Designing a minibinder for tubulin-specific chaperone A

The target is tubulin-specific chaperone A from a Sordariomycetes fungus: MAPSQLSIATGSVSRLVKEESYYRKELSQQKEKLAKEKQSLGPDADYNDNFMIKQMETAIHETERVFAPLRVKIDEAVRKLEEQLALSESNEHTSEEELKKANDALESAKKLQGDAEAAE

The starting binder has 86 residues: SNVTREEKDAELNKLDADFDAFIDGVQEGTEERIDALDEAVDKLAPGNSDAKALAQVLMRLVRRGVRKFLSTADDLFDAVMQELGQ

The predicted pose of the binder on its target:
């Protein structure tokens, strides 16, 4: 059997996990920058300084809103990958390399979600 | 079909890797451009709160637009891969 479906499911999980990791890093950097900007504002902060802070806070909230729908996509992709892995156990044509990539993708998805839950 | 199963799998893997690299490039390039804009505003107009406020609006809109684009592109790429994998 061609392993196209296992590889496709593996790629989907891998891309989504990397995307969540990217947004986690972006969120951390946004929060760090906001803290620095707030610290640099004095009692002379004008309307535009406060508007700038509000925009940065809004950007953080927009980044925070990305995670719930992304986790739904990851859960669905993981389920599909697990289905393809189960089918591959019944099919001896699947290569060792494809099985390793699939299992690595699953491991990274579990690790990322565990890390995200711990950070909450 | 003119393509062997092994050739099909190899082409699909290459396509997936190329798309993944494209997504990485857009994400990294967007952040680099946002950082460059932020730095340029600080250099060209230090203490200009109007310019800083407008730059923050622009950076937020750019992030929002890029996220929308990437989400759509990823959904479409998944659909393309499913069609090719049949």
């Amino acid at each position: 059997m061609a392993p196209s479906q296992l590889s496709i499911a593996t790629g989907s999980v891998s891309r989504l996990v990397k995307e969540e990791s990217y947004y986690r890093k972006e969120l951390s950097q946004q929060k760090e920058k906001l803290a620095k900007e707030k610290q640099s504002l004095g009692p002379d902060a004008d309307y535009n300084d406060n508007f700038m802070i509000k925009q940065m806070e809004t950007a953080i909230h927009e980044t925070e809103r990305v995670f719930a729908p992304l986790r739904v996509k990851i859960d669905e992709a993981v389920r599909k990958l697990e289905e393809q892995l189960a089918l591959s156990e019944s099919n001896e044509h699947t290569s060792e390399e494809e099985l390793k990539k699939a299992n690595d993708a699953l491991e990274s998805a579990k690790k990322l979600q565990g890390d995200a839950e711990a950070a909450e | 079909s003119n393509v062997t199963r092994e050739e099909k799998d190899a082409e699909l893997n290459k396509l997936d890797a190329d798309f993944d690299a494209f997504i990485d490039g857009v994400q990294e390039g967007t952040e680099e451009r946002i950082d460059a804009l932020d730095e340029a505003v600080d250099k060209l107009a230090p203490g200009n709160s109007d310019a800083k406020a407008l730059a923050q609006v622009l950076m937020r809109l750019v992030r929002r637009g890029v996220r929308k684009f990437l989400s759509t592109a990823d959904d479409l790429f998944d659909a393309v891969m499913q069609e090719l994998g049949q």

The site runs along the target's helices. Near one end lie target I8 and the basic R15 and K18. The middle presents target Y22, Y23, E26 and E62, and beyond them come target K33, N48, F51 and M52. The binder lays two helices along this surface.

All structures and outcomes here are computed, with each sequence change judged from a predicted interface and nothing measured. Each mutant is built on the best design so far, the incumbent, and compared with it. Residues belong to the binder unless marked as the target's.

1. In helix 2, Q56 rests against target M52, Q55 and M56, while Q82 grazes target Q5 and I8. Is binding preserved in the Q56→D/Q82→M mutant? No, predicted binding falls sharply. The binder cannot be placed reliably, so there are no new contacts to read. A short, charged aspartate may suit the two target methionines poorly, though Q82→M could contribute.

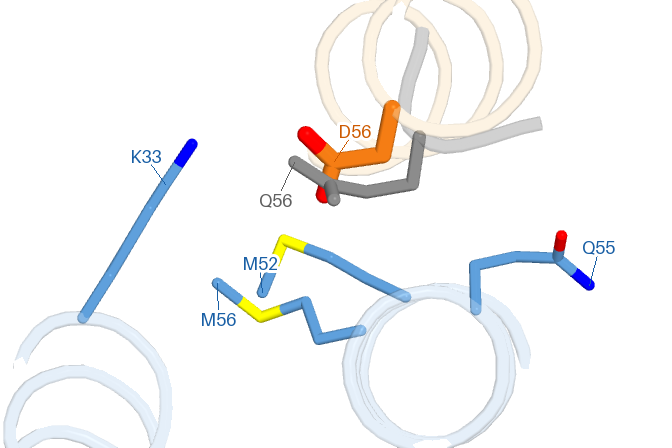
Q56→D beside target M52, Q55 and M56, with the old side chain gray, the new one orange and target residues blue. Dashes in these pictures mark polar contacts in a single prediction; the discussion ignores those that don't recur across predictions.

2. In helix 1, N13 brushes target S7 and D38 forms a salt bridge with target K33. Is binding gained or reduced with N13→R/D38→N? Neither; it is predicted to be about the same. R13 pairs with target E98 but sits near the like charge of target K101, and N38 gives up the salt bridge. The gains and losses may cancel.

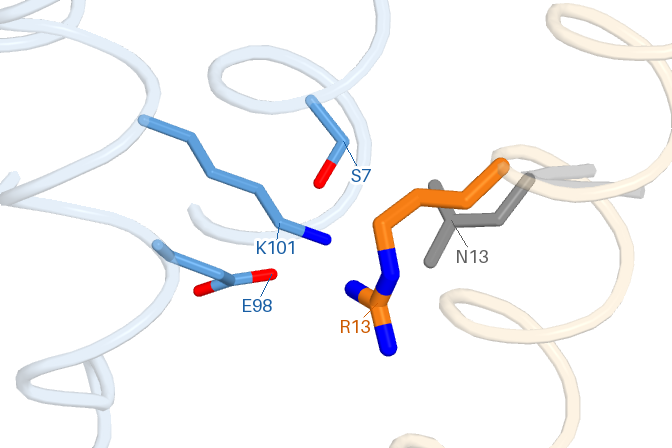
N13→R with target S7, E98 and K101.

3. V57 sits against target F51 and Q55, and D75 pairs with target K73. Would V57→A/D75→T, both in helix 2, be worth keeping? No, modelled binding declines. A57 only skims target Q55, and T75 hardly reaches target K73. Lost nonpolar packing, the lost charge pair or both could be responsible.

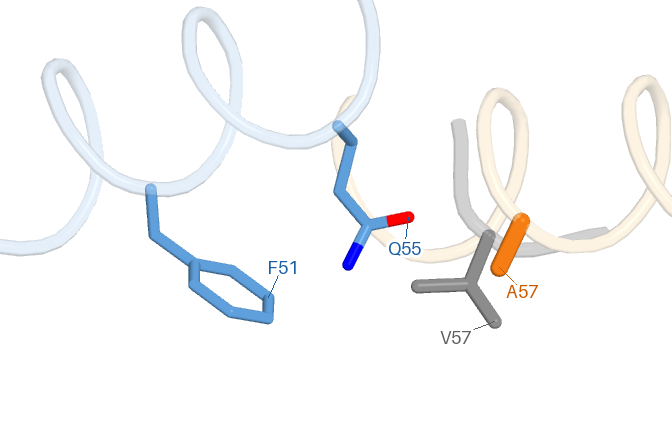
V57→A with target F51 and Q55.

4. In helix 1, Q27 lies against target Y22, with a backbone hydrogen bond between them, and E31 is near the like charge of target E26. Is binding preserved with Q27→N/E31→D? Preserved and improved in the prediction, making this the incumbent. N27 hydrogen-bonds to target E19, both new residues touch target Y22, and D31 and R63 hydrogen-bond to that tyrosine. Trimming a carbon from each side chain seems to improve the fit around the ring and ease repulsion.

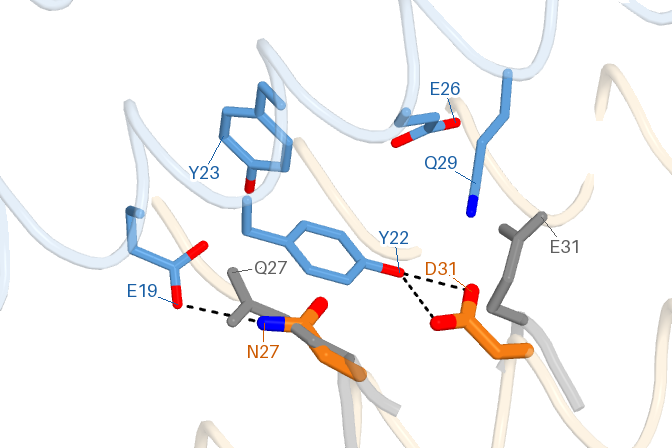
Q27→N/E31→D with target E19, Y22 and E26.

5. D31 now packs and hydrogen-bonds with target Y22, while A53 in helix 2 lightly touches target N48, F51 and M52. Is binding gained or reduced with D31→I/A53→W? Greatly reduced, by prediction. I31 still meets the tyrosine but cannot hydrogen-bond to it. W53 reaches target F51, while V57 loses that contact and Q56 loses target M52, suggesting that the bulky ring displaces its neighbours.

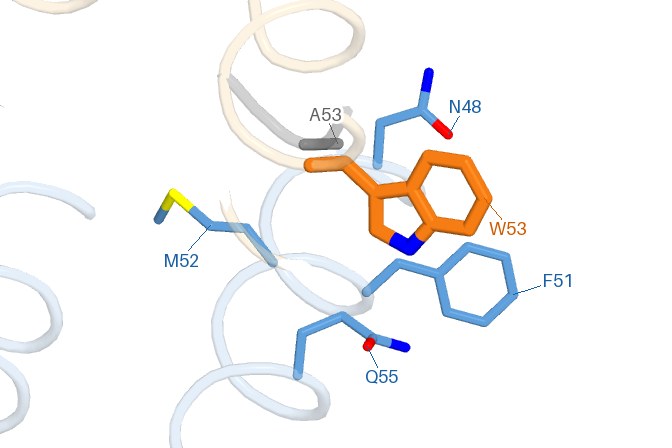
A53→W with target N48, F51, M52 and Q55.

6. N27 contacts target E19 and Y22, and F77 in helix 2 lies against target R15. If N27→I/F77→K were adopted, would it be worth keeping? No, computed binding declines. I27 retains only the tyrosine contact, K77 puts a positive charge beside target R15, and D16 and D20 lose their salt bridges. Repulsion at the basic patch is a plausible contributor.

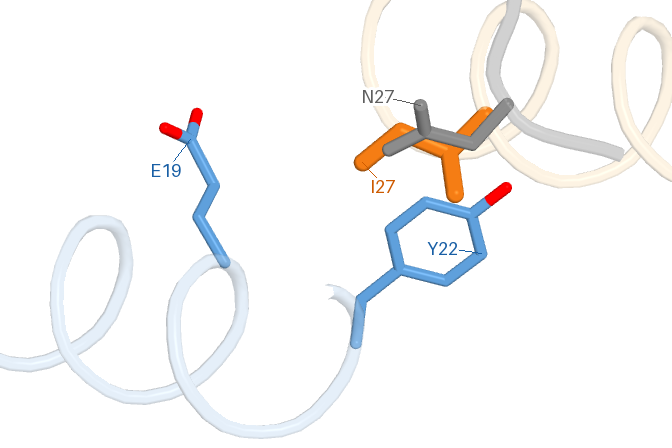
N27→I with target E19 and Y22.

7. F19 in helix 1 grazes target R15. R60 in helix 2 hydrogen-bonds to target Q55, lies across target T58 and A59, and pairs with target E62. Is binding preserved with F19→Y/R60→A? No, it is predicted to drop steeply. Y19 settles against target R15, but A60 makes no lasting contact and the binder shifts. Losing arginine's reach and charge is the likelier cause, although it is not tested alone.

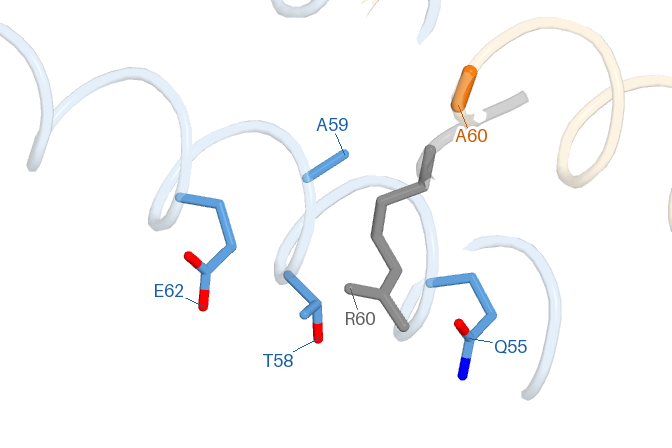
R60→A with target Q55, T58, A59 and E62.

8. D38 pairs with target K33, and F77 leans on target R15. Is binding gained or reduced with D38→V/F77→D? Predicted binding is much reduced. D77 forms a salt bridge with target R15, but V38 holds nothing steadily, and D31 loses target Y22. The new charge pair apparently cannot make up for the old one and the missing aromatic ring.

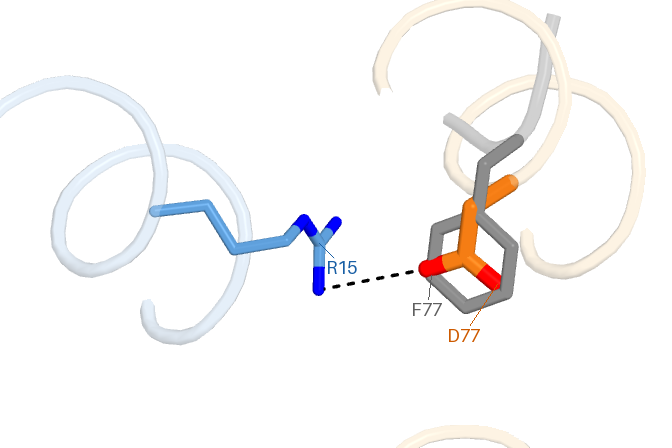
F77→D with target R15.

9. N27 hydrogen-bonds to target E19 and touches target Y22, while K52 in helix 2 skims target M52. Would N27→V/K52→F be worth adopting? No, expected binding declines badly. V27 keeps the tyrosine contact without the hydrogen bond, F52 still only skims the methionine, and D74 ends up near the like charge of target E19. These modest changes do not fully explain so large a drop.

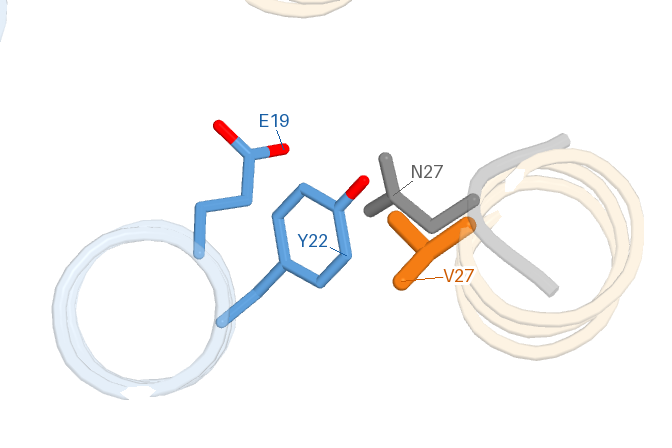
N27→V with target E19 and Y22.

10. D16 in helix 1 forms a salt bridge with target R15, and N27 spans target E19 and Y22. Is binding preserved in the D16→Q/N27→L mutant? Yes, essentially preserved in the prediction, so the incumbent stays. Q16 hydrogen-bonds to the backbone of target S7, and L27 rests on target Y22. The bond to target E19 thus looks dispensable. Leucine suits a helix better than β-branched valine or isoleucine, though different partner substitutions cloud that comparison.

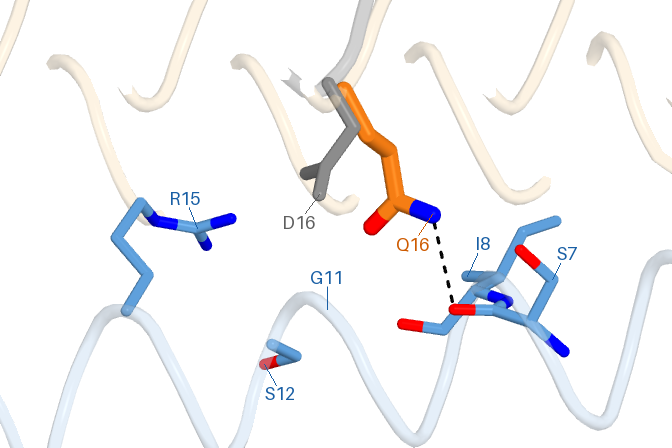
D16→Q with target S7, S12 and R15.

11. D9 in helix 1 makes glancing contact with target P3 and S4, as M59 in helix 2 does with target K33. Is binding gained or reduced with D9→L/M59→Q? Gained, as modelled, and this mutant becomes the incumbent. L9 packs against target E98, Q59 hydrogen-bonds to target K33, and L12 and N13 engage target I8 and S7, respectively. Removing an acid near a glutamate and offering a lysine a polar partner may both help.

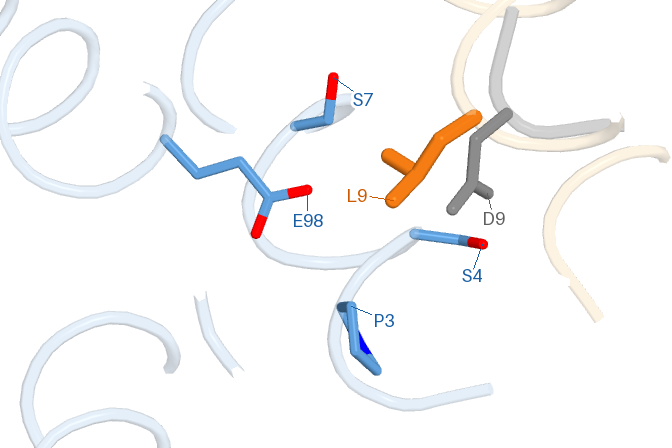
D9→L with target P3, S4, S7 and E98.

12. R33 and D42, in helix 1, have no consistent contact with the target. Would R33→E/D42→E be worth keeping? No, predicted binding declines. Neither glutamate engages the target, yet Q56, S71 and D78 lose hydrogen bonds to it. The local contacts offer no explanation, so the effect may be indirect, perhaps through the binder's more negative charge.

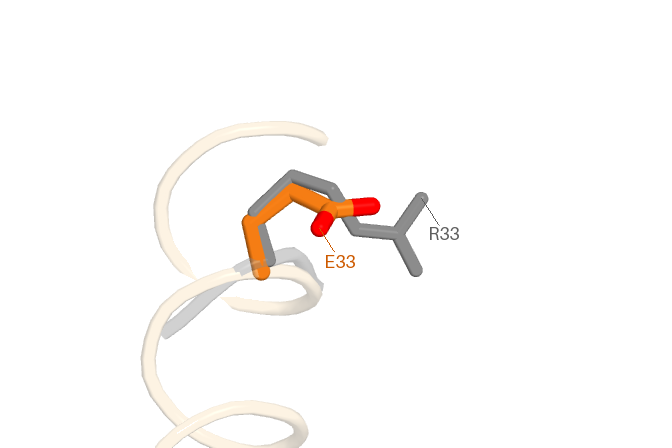
R33→E, with no target residue near enough to draw.

13. D20 in helix 1 touches target R15 and pairs with target K18, while D74 in helix 2 pairs with target R15. Is binding preserved with D20→W/D74→Y? No, computed binding is far weaker. W20 covers target S14, R15 and K18, and Y74 meets target R15 and E19, but both salt bridges are gone. Aromatic bulk seems a poor replacement for complementary charge here.

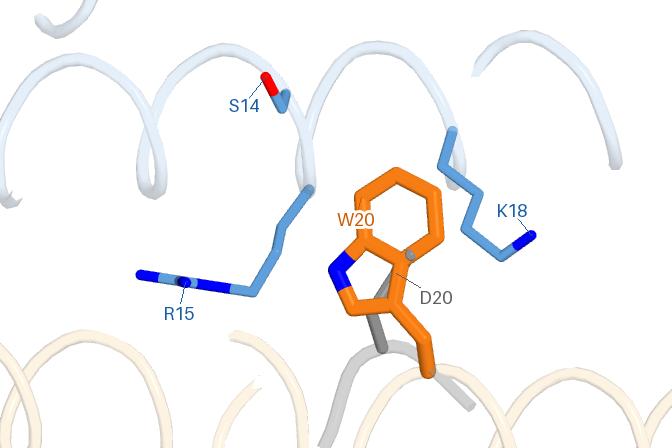
D20→W with target S14, R15 and K18.

14. L9 rests on target E98, and M81, late in helix 2, on target I8. Is binding gained or reduced with L9→I/M81→L? Reduced, the prediction says. L81 keeps its contact, but I9 only grazes target S4, S7 and E98, and N13 loses its hydrogen bond. Side-chain shape may matter at position 9, since isoleucine branches closer to the backbone than leucine.

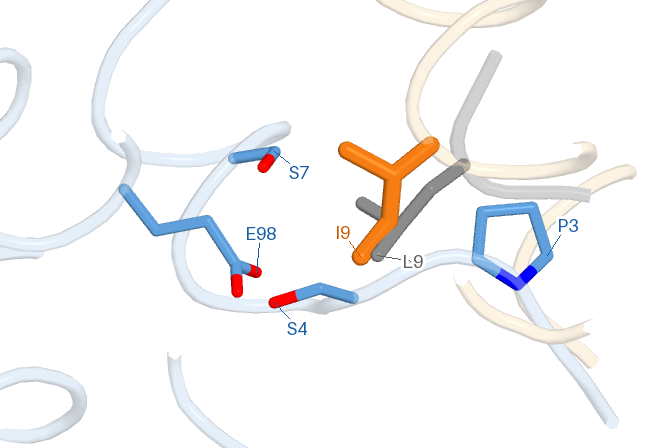
L9→I with target P3, S4, S7 and E98.

15. D31 holds target Y22, and S49, early in helix 2, hydrogen-bonds to target D46. If D31→N/S49→E were adopted, would it be worth keeping? No, modelled binding declines. N31 lets go of the tyrosine, while E49 loses the hydrogen bond and approaches the like charge of target E37. A weaker hydrogen-bond acceptor at 31 and repulsion at 49 could each play a part.

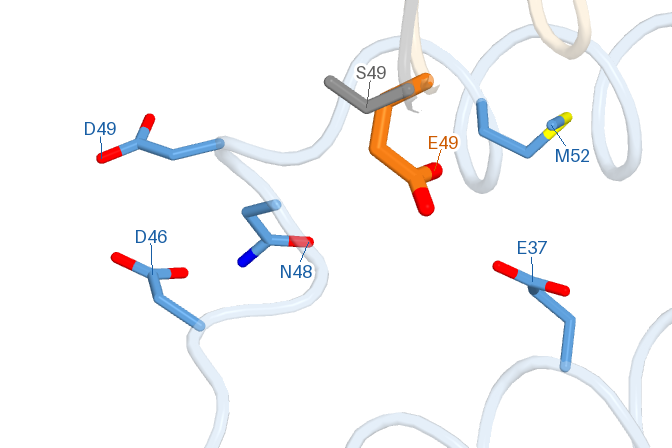
S49→E with target E37, D46 and N48.

16. D38 pairs with target K33, and R60 engages target Q55, T58, A59 and E62. Is binding preserved with D38→Y/R60→P? No, predicted binding is greatly reduced. Y38 packs and hydrogen-bonds with target K33, but P60 touches only target A59, and D31 loses target Y22. Two salt bridges disappear, and proline, lacking a backbone NH, may also distort helix 2.

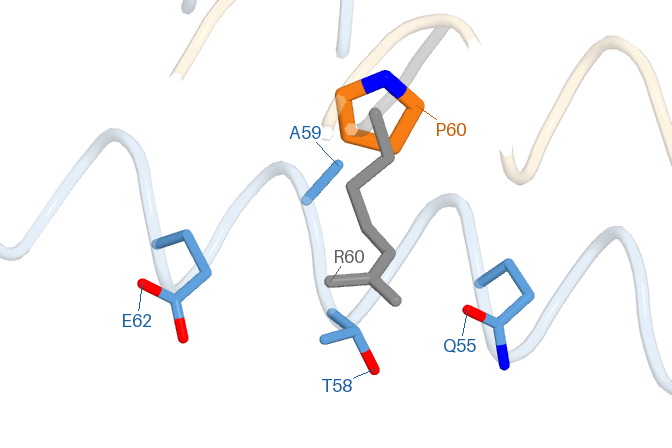
R60→P with target Q55, T58, A59 and E62.

17. In helix 2, D50 hydrogen-bonds to target N48 and L70 just reaches target Y23. Is binding gained or reduced with D50→L/L70→K? Gained, by prediction, and both substitutions are kept. L50 packs against target N48, which now hydrogen-bonds to S49, and K70 both packs and hydrogen-bonds with target Y23. Lysine's long stem and polar tip seem well matched to a tyrosine, though either substitution could supply the gain.

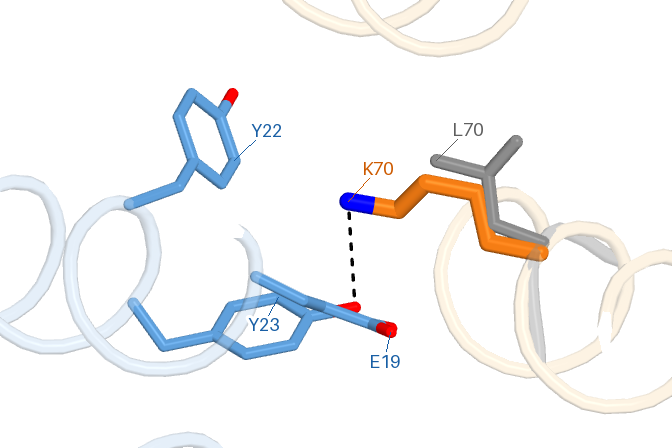
L70→K with target E19, Y22 and Y23.

The best design overall carries D9→L/Q27→N/E31→D/D50→L/M59→Q/L70→K. Its interface is confidently modelled, and its predicted binding is far better than that of the start.

Its sequence is: SNVTREEKLAELNKLDADFDAFIDGVNEGTDERIDALDEAVDKLAPGNSLAKALAQVLQRLVRRGVRKFKSTADDLFDAVMQELGQ

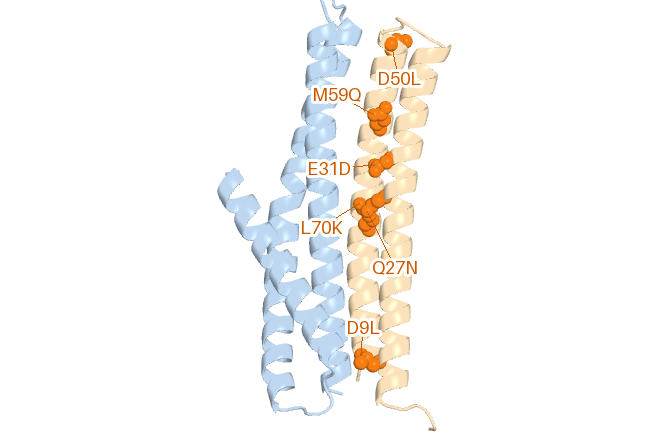
The final complex, with the target pale blue, the binder pale orange and side chains that differ from the start as orange spheres.

What does this target want from a binder? The predictions favor charges matched patch by patch. Acids at 20, 24, 74 and 78 face target R15 and K18, with F77 lying against the arginine, while D38 and D75 meet target K33 and K73. Arginines at 60, 63, 64 and 67 answer target E26 and E62, with R60 making especially broad contact.

Around target Y22 and Y23, they favor side chains that combine packing with polarity: asparagine at 27, where leucine also appears tolerated, aspartate at 31 and lysine at 70. Near target N48, F51 and M52, the preferred set is small residues at 49 and 53, leucine at 50, glutamine at 56 and valine at 57. Glutamine at 59 gives target K33 another partner, and leucine at 9 packs at the opposite end of the site.

Because substitutions come in pairs, preferences at single positions remain inferences. With that caution, the predictions argue against replacing R60 or D31, charging position 77, trading the acids at 20 and 74 for aromatics, putting acids at 49 or 56, crowding position 53, and using β-branched residues at 9 or 27.